Mutating an antibody Fv against ribosomal protein bL27

The target, large ribosomal subunit protein bL27: MKLYGGQAAIAGNIIVRQRGTKFWPGEGVGMGKDHTIFATTDGAVKFHKGLKNRTFISVLPVAEAAE

The starting heavy-chain and light-chain variable domains: VH: QVQLVQSGAEVKKPGASVKVSCKASGYNFLRHLINWMRQAPGQGLEWMGWIFPKKGMTTYADKFQGRVTFTLDTSISTAYMELSRLRSDDTAVYYCASESYLYGRAIIAYWGQGTLVTVSS VL: DVVMTQSPLSLPVTLGQPASISCRSSQSLVMFEGKNKLHWYLQKPGQSPQLLIYLASNRFSGVPDRFSGSGSGTDFTLKISRVEAEDVGVYYCMQNVEPPYTFGQGTKLEIK

Co-folded model of the target and the binder:
């Protein structure tokens, strides 16, 4: 379990400030022109590997994440 | 019931700009992304980007970067898409659509009726 | 960009018969926790697109159970068990794994 996984986020919160694209936006997040990653929904923060071996950040609503 | 009502058809000359409105009702406007798509006559659908109303954050498809601007008037639950430096190949029906969370994932679910923009000399 | 390729592009069907539409993506659409971010839309003549199937296999609210979706990864299928007159229109698959979000070319379903 990653230390940052499972933390709560509120829509609009900054999750990560970065200089490049070390982290990529997954579900429930967006990325600004400065590569800052923001939550677009309330929920739990998840870090995961995805396409092209990139590390993605997602936010999943807690109730719907239990599907 | 979720409803997105768009502004009426527009006819423009090349080089002009157009601003299409999209008034939302029946849901919490601030918490759901608004996506913009277009469809040239007889063609398929093309995604242009989205705006997150709560923070005004935007993502634009690279093809439109520099020509398209998404804005909001949250007091009337309305989103706007402005496309500048119009060309004849920008002739299309433009759609706004709102996302819903379905099984914990954001899905484009509800569409406006579309706005025909015709660019002709 | 993720390329979405539909087959067939034109689909004439006899009323009451089954129909099947294929969608292939240039990249896997499985992203987080095994969910396939592939969705199906129907655009009836003169109307806006409407959501039919989300996350490959889930019917949206109000969609008849004669519509079903299947597939994973890069290969997906939409099936209509018995085509009705109201099913006429253009069917699009769409991915929202990564921007730009992309649609297939469309499959025009007609009653012959």
């Amino acid at each position: 379990m990653k230390l940052y996984g499972g933390q709560a986020a509120i829509a609009g919160n900054i999750i990560v400030r970065q200089r490049g694209t070390k982290f990529w936006p997954g579900e429930g997040v967006g990325m600004g022109k400065d590569h800052t990653i923001f939550a677009t929904t309330d929920g739990a923060v998840k870090f995961h590997k995805g396409l092209k071996n990139r590390t993605f950040i997602s936010v999943l609503p807690v109730a719907e994440a239990a599907e | 019931q979720v409803q997105l009502v768009q502004s009426g058809a527009e006819v423009k000359k090349p080089g002009a700009s157009v601003k299409v409105s999209c008034k939302a009702s029946g849901y919490n406007f601030l918490r759901h992304l608004i996506n913009w798509m277009r469809q040239a006559p007889g063609q398929g659908l093309e995604w242009m980007g989205w705006i997150f109303p709560k923070k005004g954050m935007t993502t634009y498809a690279d093809k439109f970067q520099g020509r398209v601007t998404f804005t909001l008037d949250t007091s009337i639950s309305t989103a706007y898409m402005e496309l500048s430096r119009l060309r004849s190949d920008d002739t299309a029906v433009y759609y706004c659509a709102s996302e819903s969370y379905l099984y914990g994932r954001a899905i484009i679910a509800y569409w406006g009726q579309g706005t025909l923009v015709t660019v002709s000399s | 960009d993720v390329v979405m390729t539909q087959s067939p592009l034109s689909l004439p069907v006899t009323l009451g018969q089954p129909a099947s539409i294929s969608c292939r993506s240039s990249q896997s659409l499985v992203m987080f926790e095994g969910k396939n971010k592939l969705h199906w839309y129907l655009q009836k003549p003169g109307q806006s697109p409407q959501l039919l199937i989300y996350l490959a296999s889930n019917r949206f609210s109000g969609v008849p159970d004669r519509f079903s979706g299947s597939g994973s990864g890069t290969d997906f299928t939409l099936k209509i068990s018995r085509v009705e007159a109201e099913d006429v229109g253009v069917y699009y698959c769409m991915q929202n794994v990564e921007p730009p979000y992309t649609f297939g070319q469309g499959t025009k379903l007609e009653i012959k």

The heavy chain meets a patch of mostly small or nonpolar target residues, including A11, G12, G30, F38 and T40. The light chain lies against target K46, H48 and F56, and both chains reach target E27 and L60. Numbering is sequential along each chain. All structures and changes in binding here are computed, not measured. Each mutant is compared with the parent sequence, the best design up to that point.

1. Heavy-chain L33→N and Y101→Q replace residues resting on target T40 and T41, while light-chain F60→A changes one with no regular contact. Binding-wise, the mutant is predicted to be impaired. It takes no reliable pose, perhaps because the amides cover the threonines less well than leucine and tyrosine.

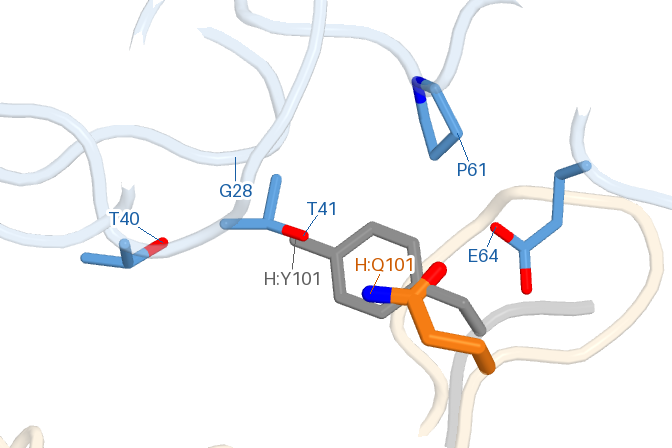
Heavy-chain Y101→Q, old side chain gray and new orange, with target T40, T41 and P61 in blue. Only one of the repeated predictions is pictured each time, with dashes for its possible hydrogen bonds; the text follows the consensus of the predictions, so the two can differ.

2. Heavy-chain R105→T replaces an arginine that salt-bridges target E27 and touches L60; heavy-chain A106→K lengthens its unengaged neighbour. Checked in silico, this looks like an upgrade, and both mutations are kept. In a shifted pose, T105 hydrogen-bonds to target E27, and K106 to E27 and the backbone of G26 and V29. These bonds may outweigh the lost salt bridge.

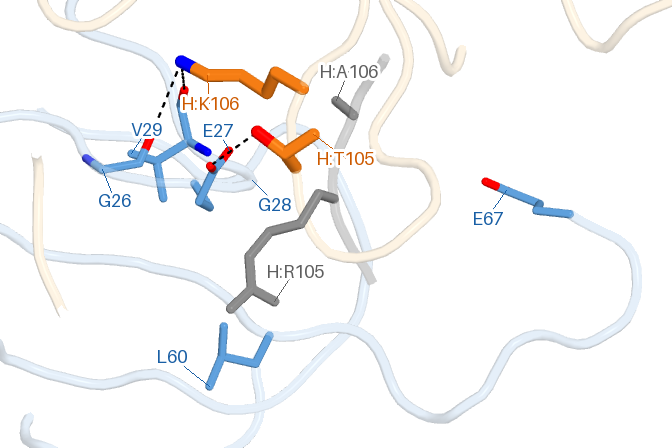
Heavy-chain R105→T and A106→K with target G26, E27 and V29.

3. Heavy-chain K55→I alters a residue lying on target G12, and light-chain S28→F one that grazes target L51. Against the parent sequence, the pair is predicted to make a far better binder, and is carried forward. I55 touches both target G12 and F38, while F28 settles on target L51. Each plausibly buries more nonpolar surface, though their shares cannot be separated.

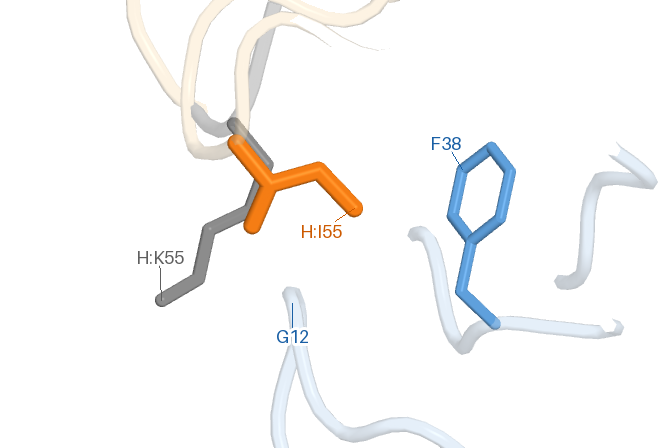
Heavy-chain K55→I with target G12 and F38.

4. Heavy-chain F52→N removes a ring from target F38 and T40, and light-chain V30→I enlarges a residue just brushing target L51. The predicted binding outcome is a large loss. No dependable pose emerges; asparagine is probably too small and polar to stand in for the ring.

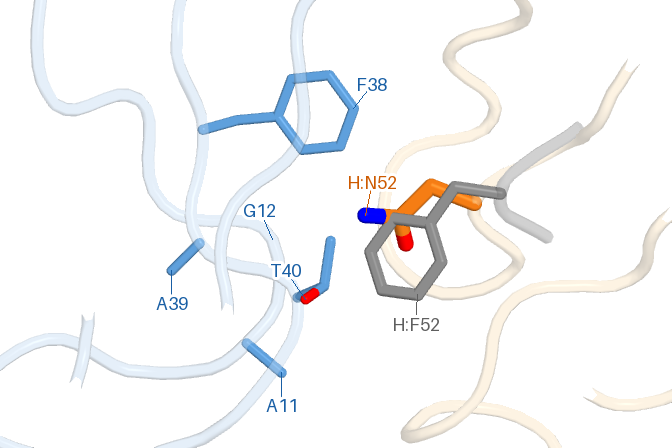
Heavy-chain F52→N with target A11, F38 and T40.

5. Light-chain M31→Y and F32→I change two residues touching target F56. The methionine also shares a backbone hydrogen bond with target L51, and the phenylalanine meets target G26 and H48. Modelled binding is severely impaired. With no trustworthy pose, the contacts cannot say which mutation is responsible.

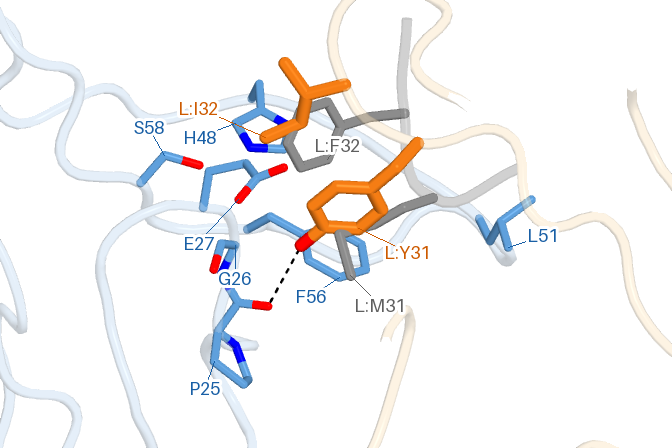
Light-chain M31→Y and F32→I with target H48, L51 and F56.

6. Heavy-chain R31→G and T105→D replace a salt bridge partner of target D42 and a hydrogen bond partner of target E27. Light-chain F32→Y adds a hydroxyl to the ring on target G26, H48 and F56. In silico, this looks like a major downgrade. The pose is uncertain, but removing a positive charge and adding a negative one near target acids is likely unfavorable.

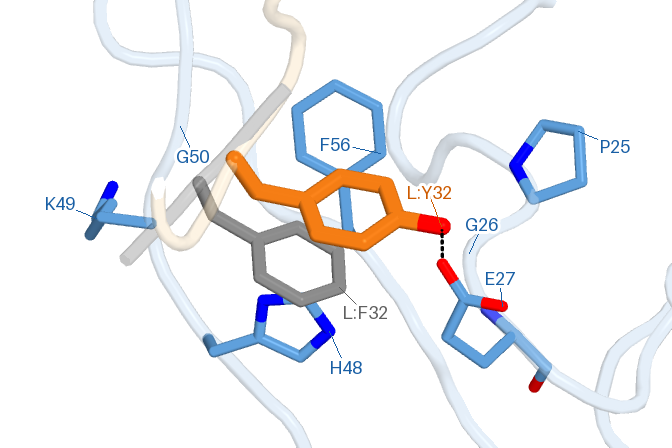
Light-chain F32→Y with target G26, H48 and F56.

7. Heavy-chain T59→H and light-chain E33→T change residues hydrogen-bonded to the target's M31 backbone and H48, respectively; light-chain V97→F changes one touching target L51. The mutant is predicted to be a far poorer binder than the parent sequence. H59 only skims target M31, T33 skims target E27, and F97 holds no lasting contact. Losing those original interactions probably explains the drop.

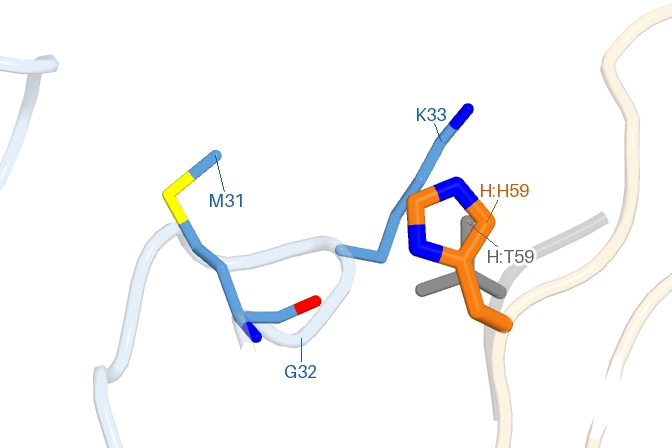
Heavy-chain T59→H with target M31, G32 and K33.

8. Heavy-chain F52→L replaces the ring on target F38 and T40, and heavy-chain K106→N shortens the lysine bonded to target G26, E27 and V29. The computed outcome is a large loss of binding. L52 keeps target F38 but loses T40, while N106 still hydrogen-bonds to the same stretch. The missing ring may therefore matter more, although light-chain hydrogen bonds also disappear.

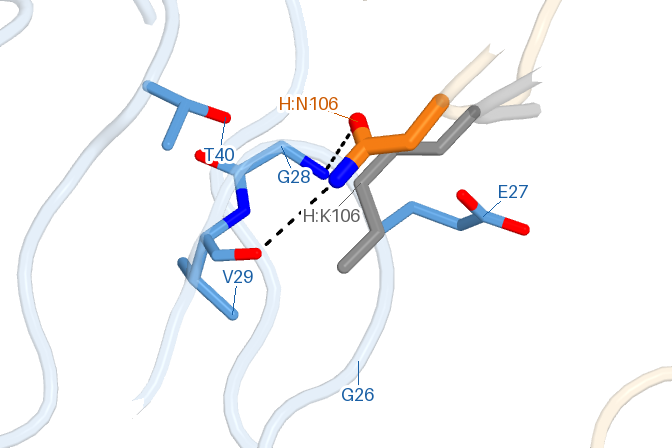
Heavy-chain K106→N with target G26, E27, G28 and V29.

9. Heavy-chain T105→R and K106→A restore the starting residues at positions bonded to target G26, E27 and V29. Light-chain F32→I replaces the ring on target G26, H48 and F56. Binding-wise, the mutant is predicted to be improved, and it becomes the parent sequence. The pose shifts: R105 lies against target E27, A106 keeps a backbone hydrogen bond to it, and I32 sits among target K46, H48, S58 and L60. Isoleucine may fit these strands well, which casts suspicion on light-chain M31→Y in mutant 5, though the heavy chains differ.

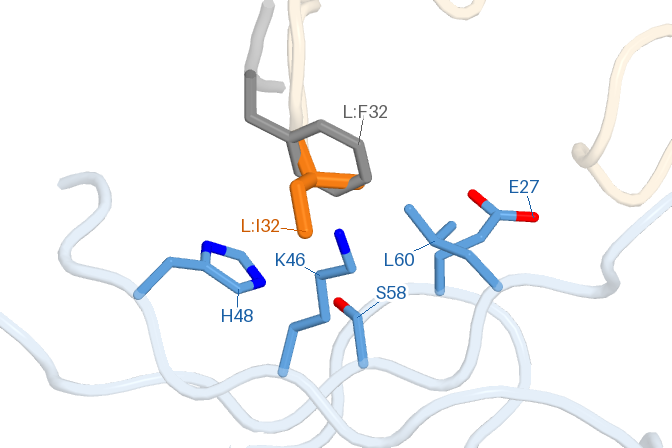
Light-chain F32→I with target K46, H48, S58 and L60, the old binder overlaid on the new pose.

10. Heavy-chain F52→R changes the residue now on target A11 and T40, and heavy-chain R105→I the one against target E27. Checked in silico, the pair looks like a steep downgrade. No convincing pose results, plausibly because charge enters a largely nonpolar patch and leaves an acidic one.

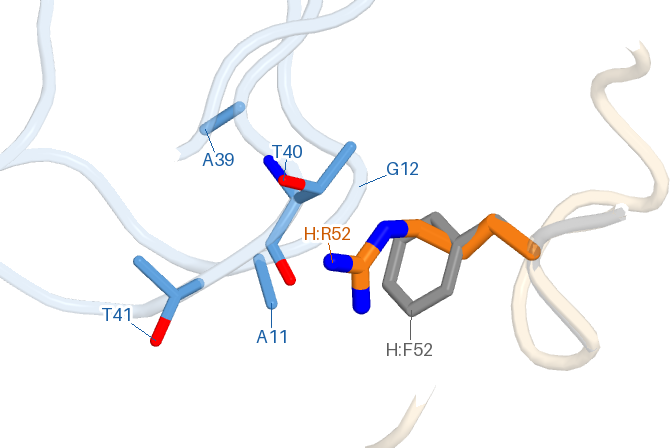
Heavy-chain F52→R overlaid on the earlier pose, with target A11 and T40.

11. Heavy-chain T59→V removes a hydroxyl that is now only marginally near target M31, and light-chain S61→R alters a residue without stable contact. Predicted binding is essentially unchanged, so the parent sequence stays. V59 still only grazes target M31 and R61 finds no partner, suggesting both positions are peripheral in this pose.

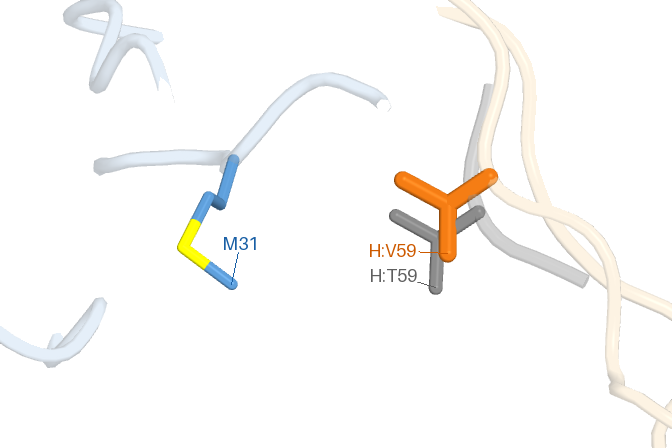
Heavy-chain T59→V with target M31.

12. Heavy-chain I55→L reshapes the side chain on target G12 and F38, and heavy-chain R105→Y replaces the arginine on target E27. Relative to the parent sequence, the expected outcome is a large binding loss. Yet L55 retains both partners, and Y105 touches target E27 and L60. The contacts do not explain this, although losing positive charge near the glutamate could contribute.

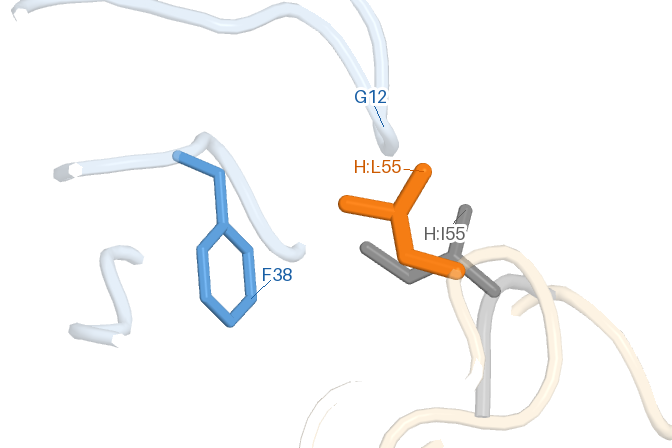
Heavy-chain I55→L with target G12 and F38.

13. Heavy-chain Y101→M replaces the ring on target T41 and P61. Light-chain Q27→V changes a contact with target L51, and light-chain K37→D reverses a charge paired with target E27. Computed binding is badly impaired. The antibody sits differently, with M101 against target A8, A44 and V62 through E64, V27 disengaged, and D37 brushing target G5. Repulsion from target E27 may disfavor the previous pose.

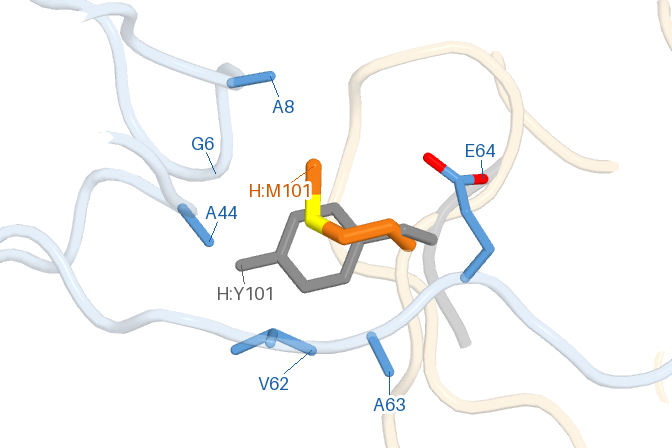
Heavy-chain Y101→M with target A8, A44 and V62, the old binder overlaid on the new pose.

14. Heavy-chain F52→H alters the contact with target A11 and T40, heavy-chain Y101→N that with target T41 and P61, and light-chain Q27→V that with target L51. In silico, this looks like a sharp downgrade. The pose is unresolved; making two aromatic residues smaller and more polar probably sacrifices packing.

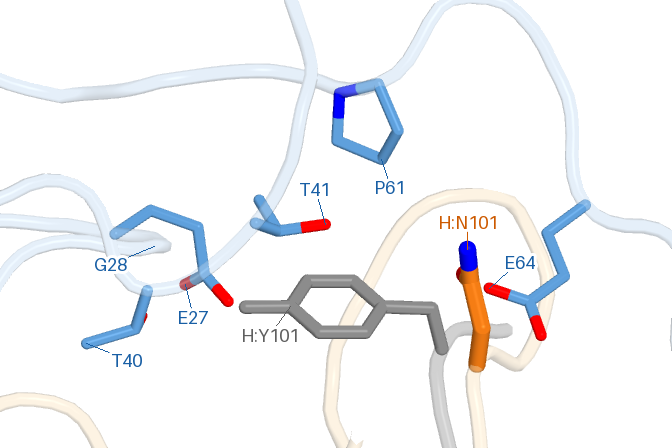
Heavy-chain Y101→N overlaid on the earlier pose, with target T41 and P61.

15. Heavy-chain F52→V shrinks the residue on target A11 and T40, while heavy-chain K54→R replaces a lysine that touches target A11 and hydrogen-bonds to its backbone. The pair is predicted to leave a much poorer binder, with no reliable pose. Hydrophobicity alone may be insufficient at position 52, though the bulkier arginine could also interfere.

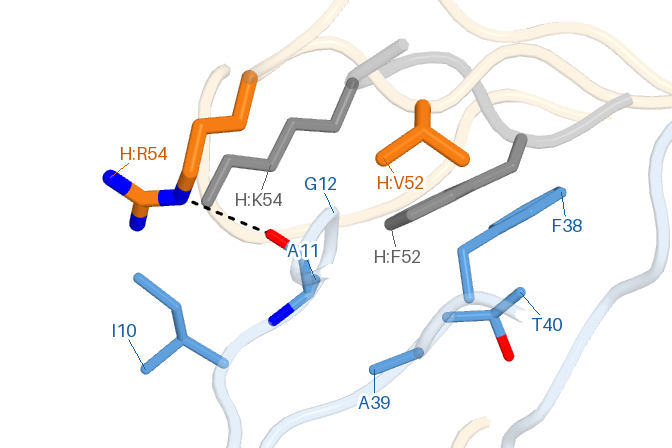
Heavy-chain K54→R and F52→V with target A11, F38 and T40.

16. Heavy-chain W50→H and R105→N shorten the residues covering target G30 and E27, respectively. The modelled binding outcome is a large loss. The antibody cannot be placed with confidence. Glycine leaves the backbone exposed to a broad ring, and histidine may cover it poorly, while asparagine lacks arginine's reach and charge.

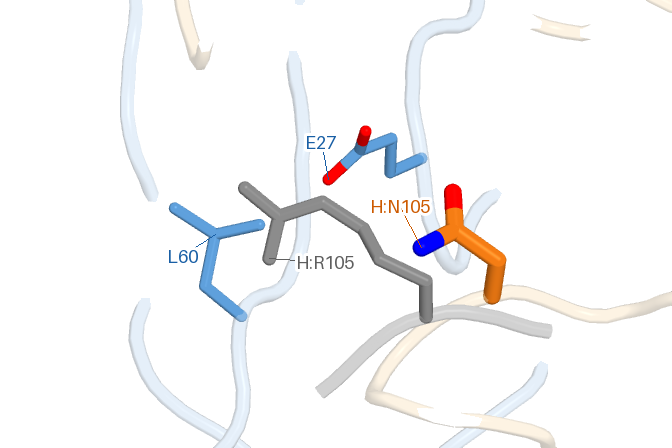
Heavy-chain R105→N with target E27 and L60.

17. Heavy-chain F52→Y adds a hydroxyl to the ring on target A11 and T40. Heavy-chain T59→R enlarges a residue grazing target M31, and heavy-chain G104→K one grazing target E27, L60 and P61. Binding is predicted to be greatly impaired. No clear pose emerges, and any of the larger side chains might crowd the interface.

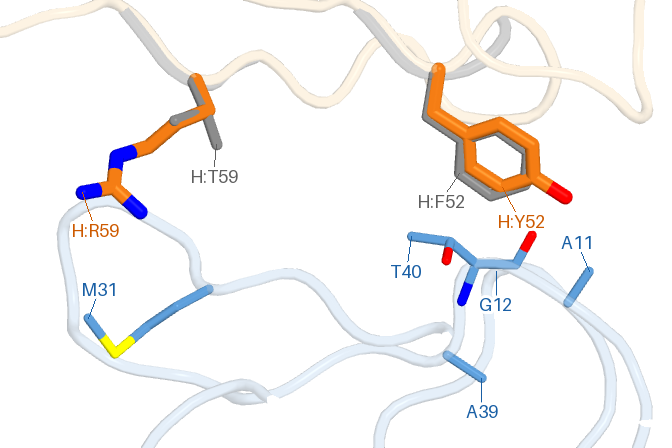
Heavy-chain F52→Y and T59→R overlaid on the earlier pose, with target A11, M31 and T40.

18. Heavy-chain F52→Q swaps the ring on target A11 and T40 for an amide, and heavy-chain L102→W enlarges a residue with no consistent partner. Checked in silico, this looks like a large downgrade. Q52 touches target T40 and hydrogen-bonds to its backbone, and W102 reaches target A66 and E67. These gains apparently fail to repay the lost ring and other lost contacts, including heavy-chain L33 on target T40.

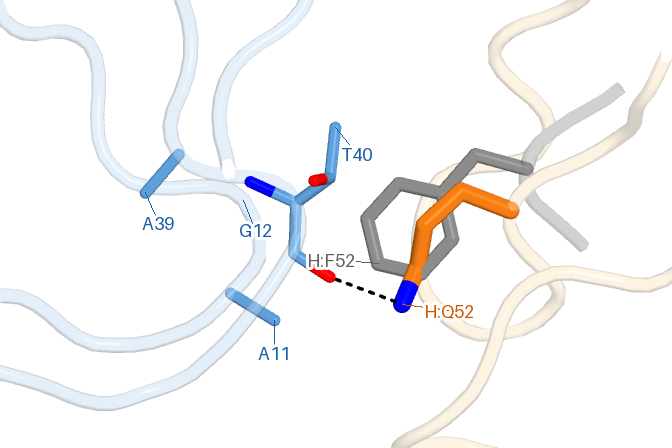
Heavy-chain F52→Q with target A11 and T40.

The best design is mutant 9, predicted to bind far better than the start, with a confidently modelled interface. Its net mutations are heavy-chain K55→I and light-chain S28→F and F32→I.

Its sequence: VH: QVQLVQSGAEVKKPGASVKVSCKASGYNFLRHLINWMRQAPGQGLEWMGWIFPKIGMTTYADKFQGRVTFTLDTSISTAYMELSRLRSDDTAVYYCASESYLYGRAIIAYWGQGTLVTVSS VL: DVVMTQSPLSLPVTLGQPASISCRSSQFLVMIEGKNKLHWYLQKPGQSPQLLIYLASNRFSGVPDRFSGSGSGTDFTLKISRVEAEDVGVYYCMQNVEPPYTFGQGTKLEIK

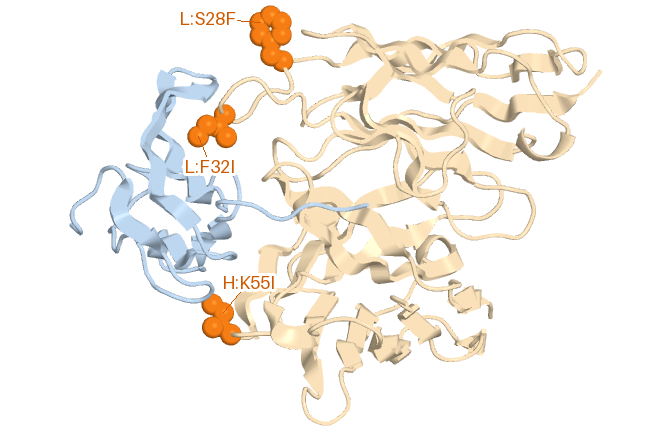
The final complex, target pale blue and binder pale orange, with side chains that differ from the start as orange spheres.

Against this target, the predictions favor nonpolar cover for the patch around A11, G12, G30, F38 and T40, supplied by heavy-chain L33, W50, F52, I55 and M57. They favor keeping the rings of heavy-chain F52 and Y101, the latter on target T41 and P61. Every mutant replacing either fares worse, although each also carries other mutations.

On the light chain, they favor flexible or branched nonpolar residues, M31 and I32, against the target strands bearing H48, F56 and L60. Light-chain F28 is retained, but its contact with target L51 is not among the main ones in the final pose.

Around the target's acids, they favor positive charges or hydrogen bond donors: heavy-chain R31 for target D42, and light-chain K37, heavy-chain R105 and the heavy-chain A106 backbone for target E27. Threonine also serves at heavy-chain 105 when paired with K106. The predictions argue against acidic side chains near target E27, against shrinking the aromatic contacts, and against trading central packing for new contacts at the edge.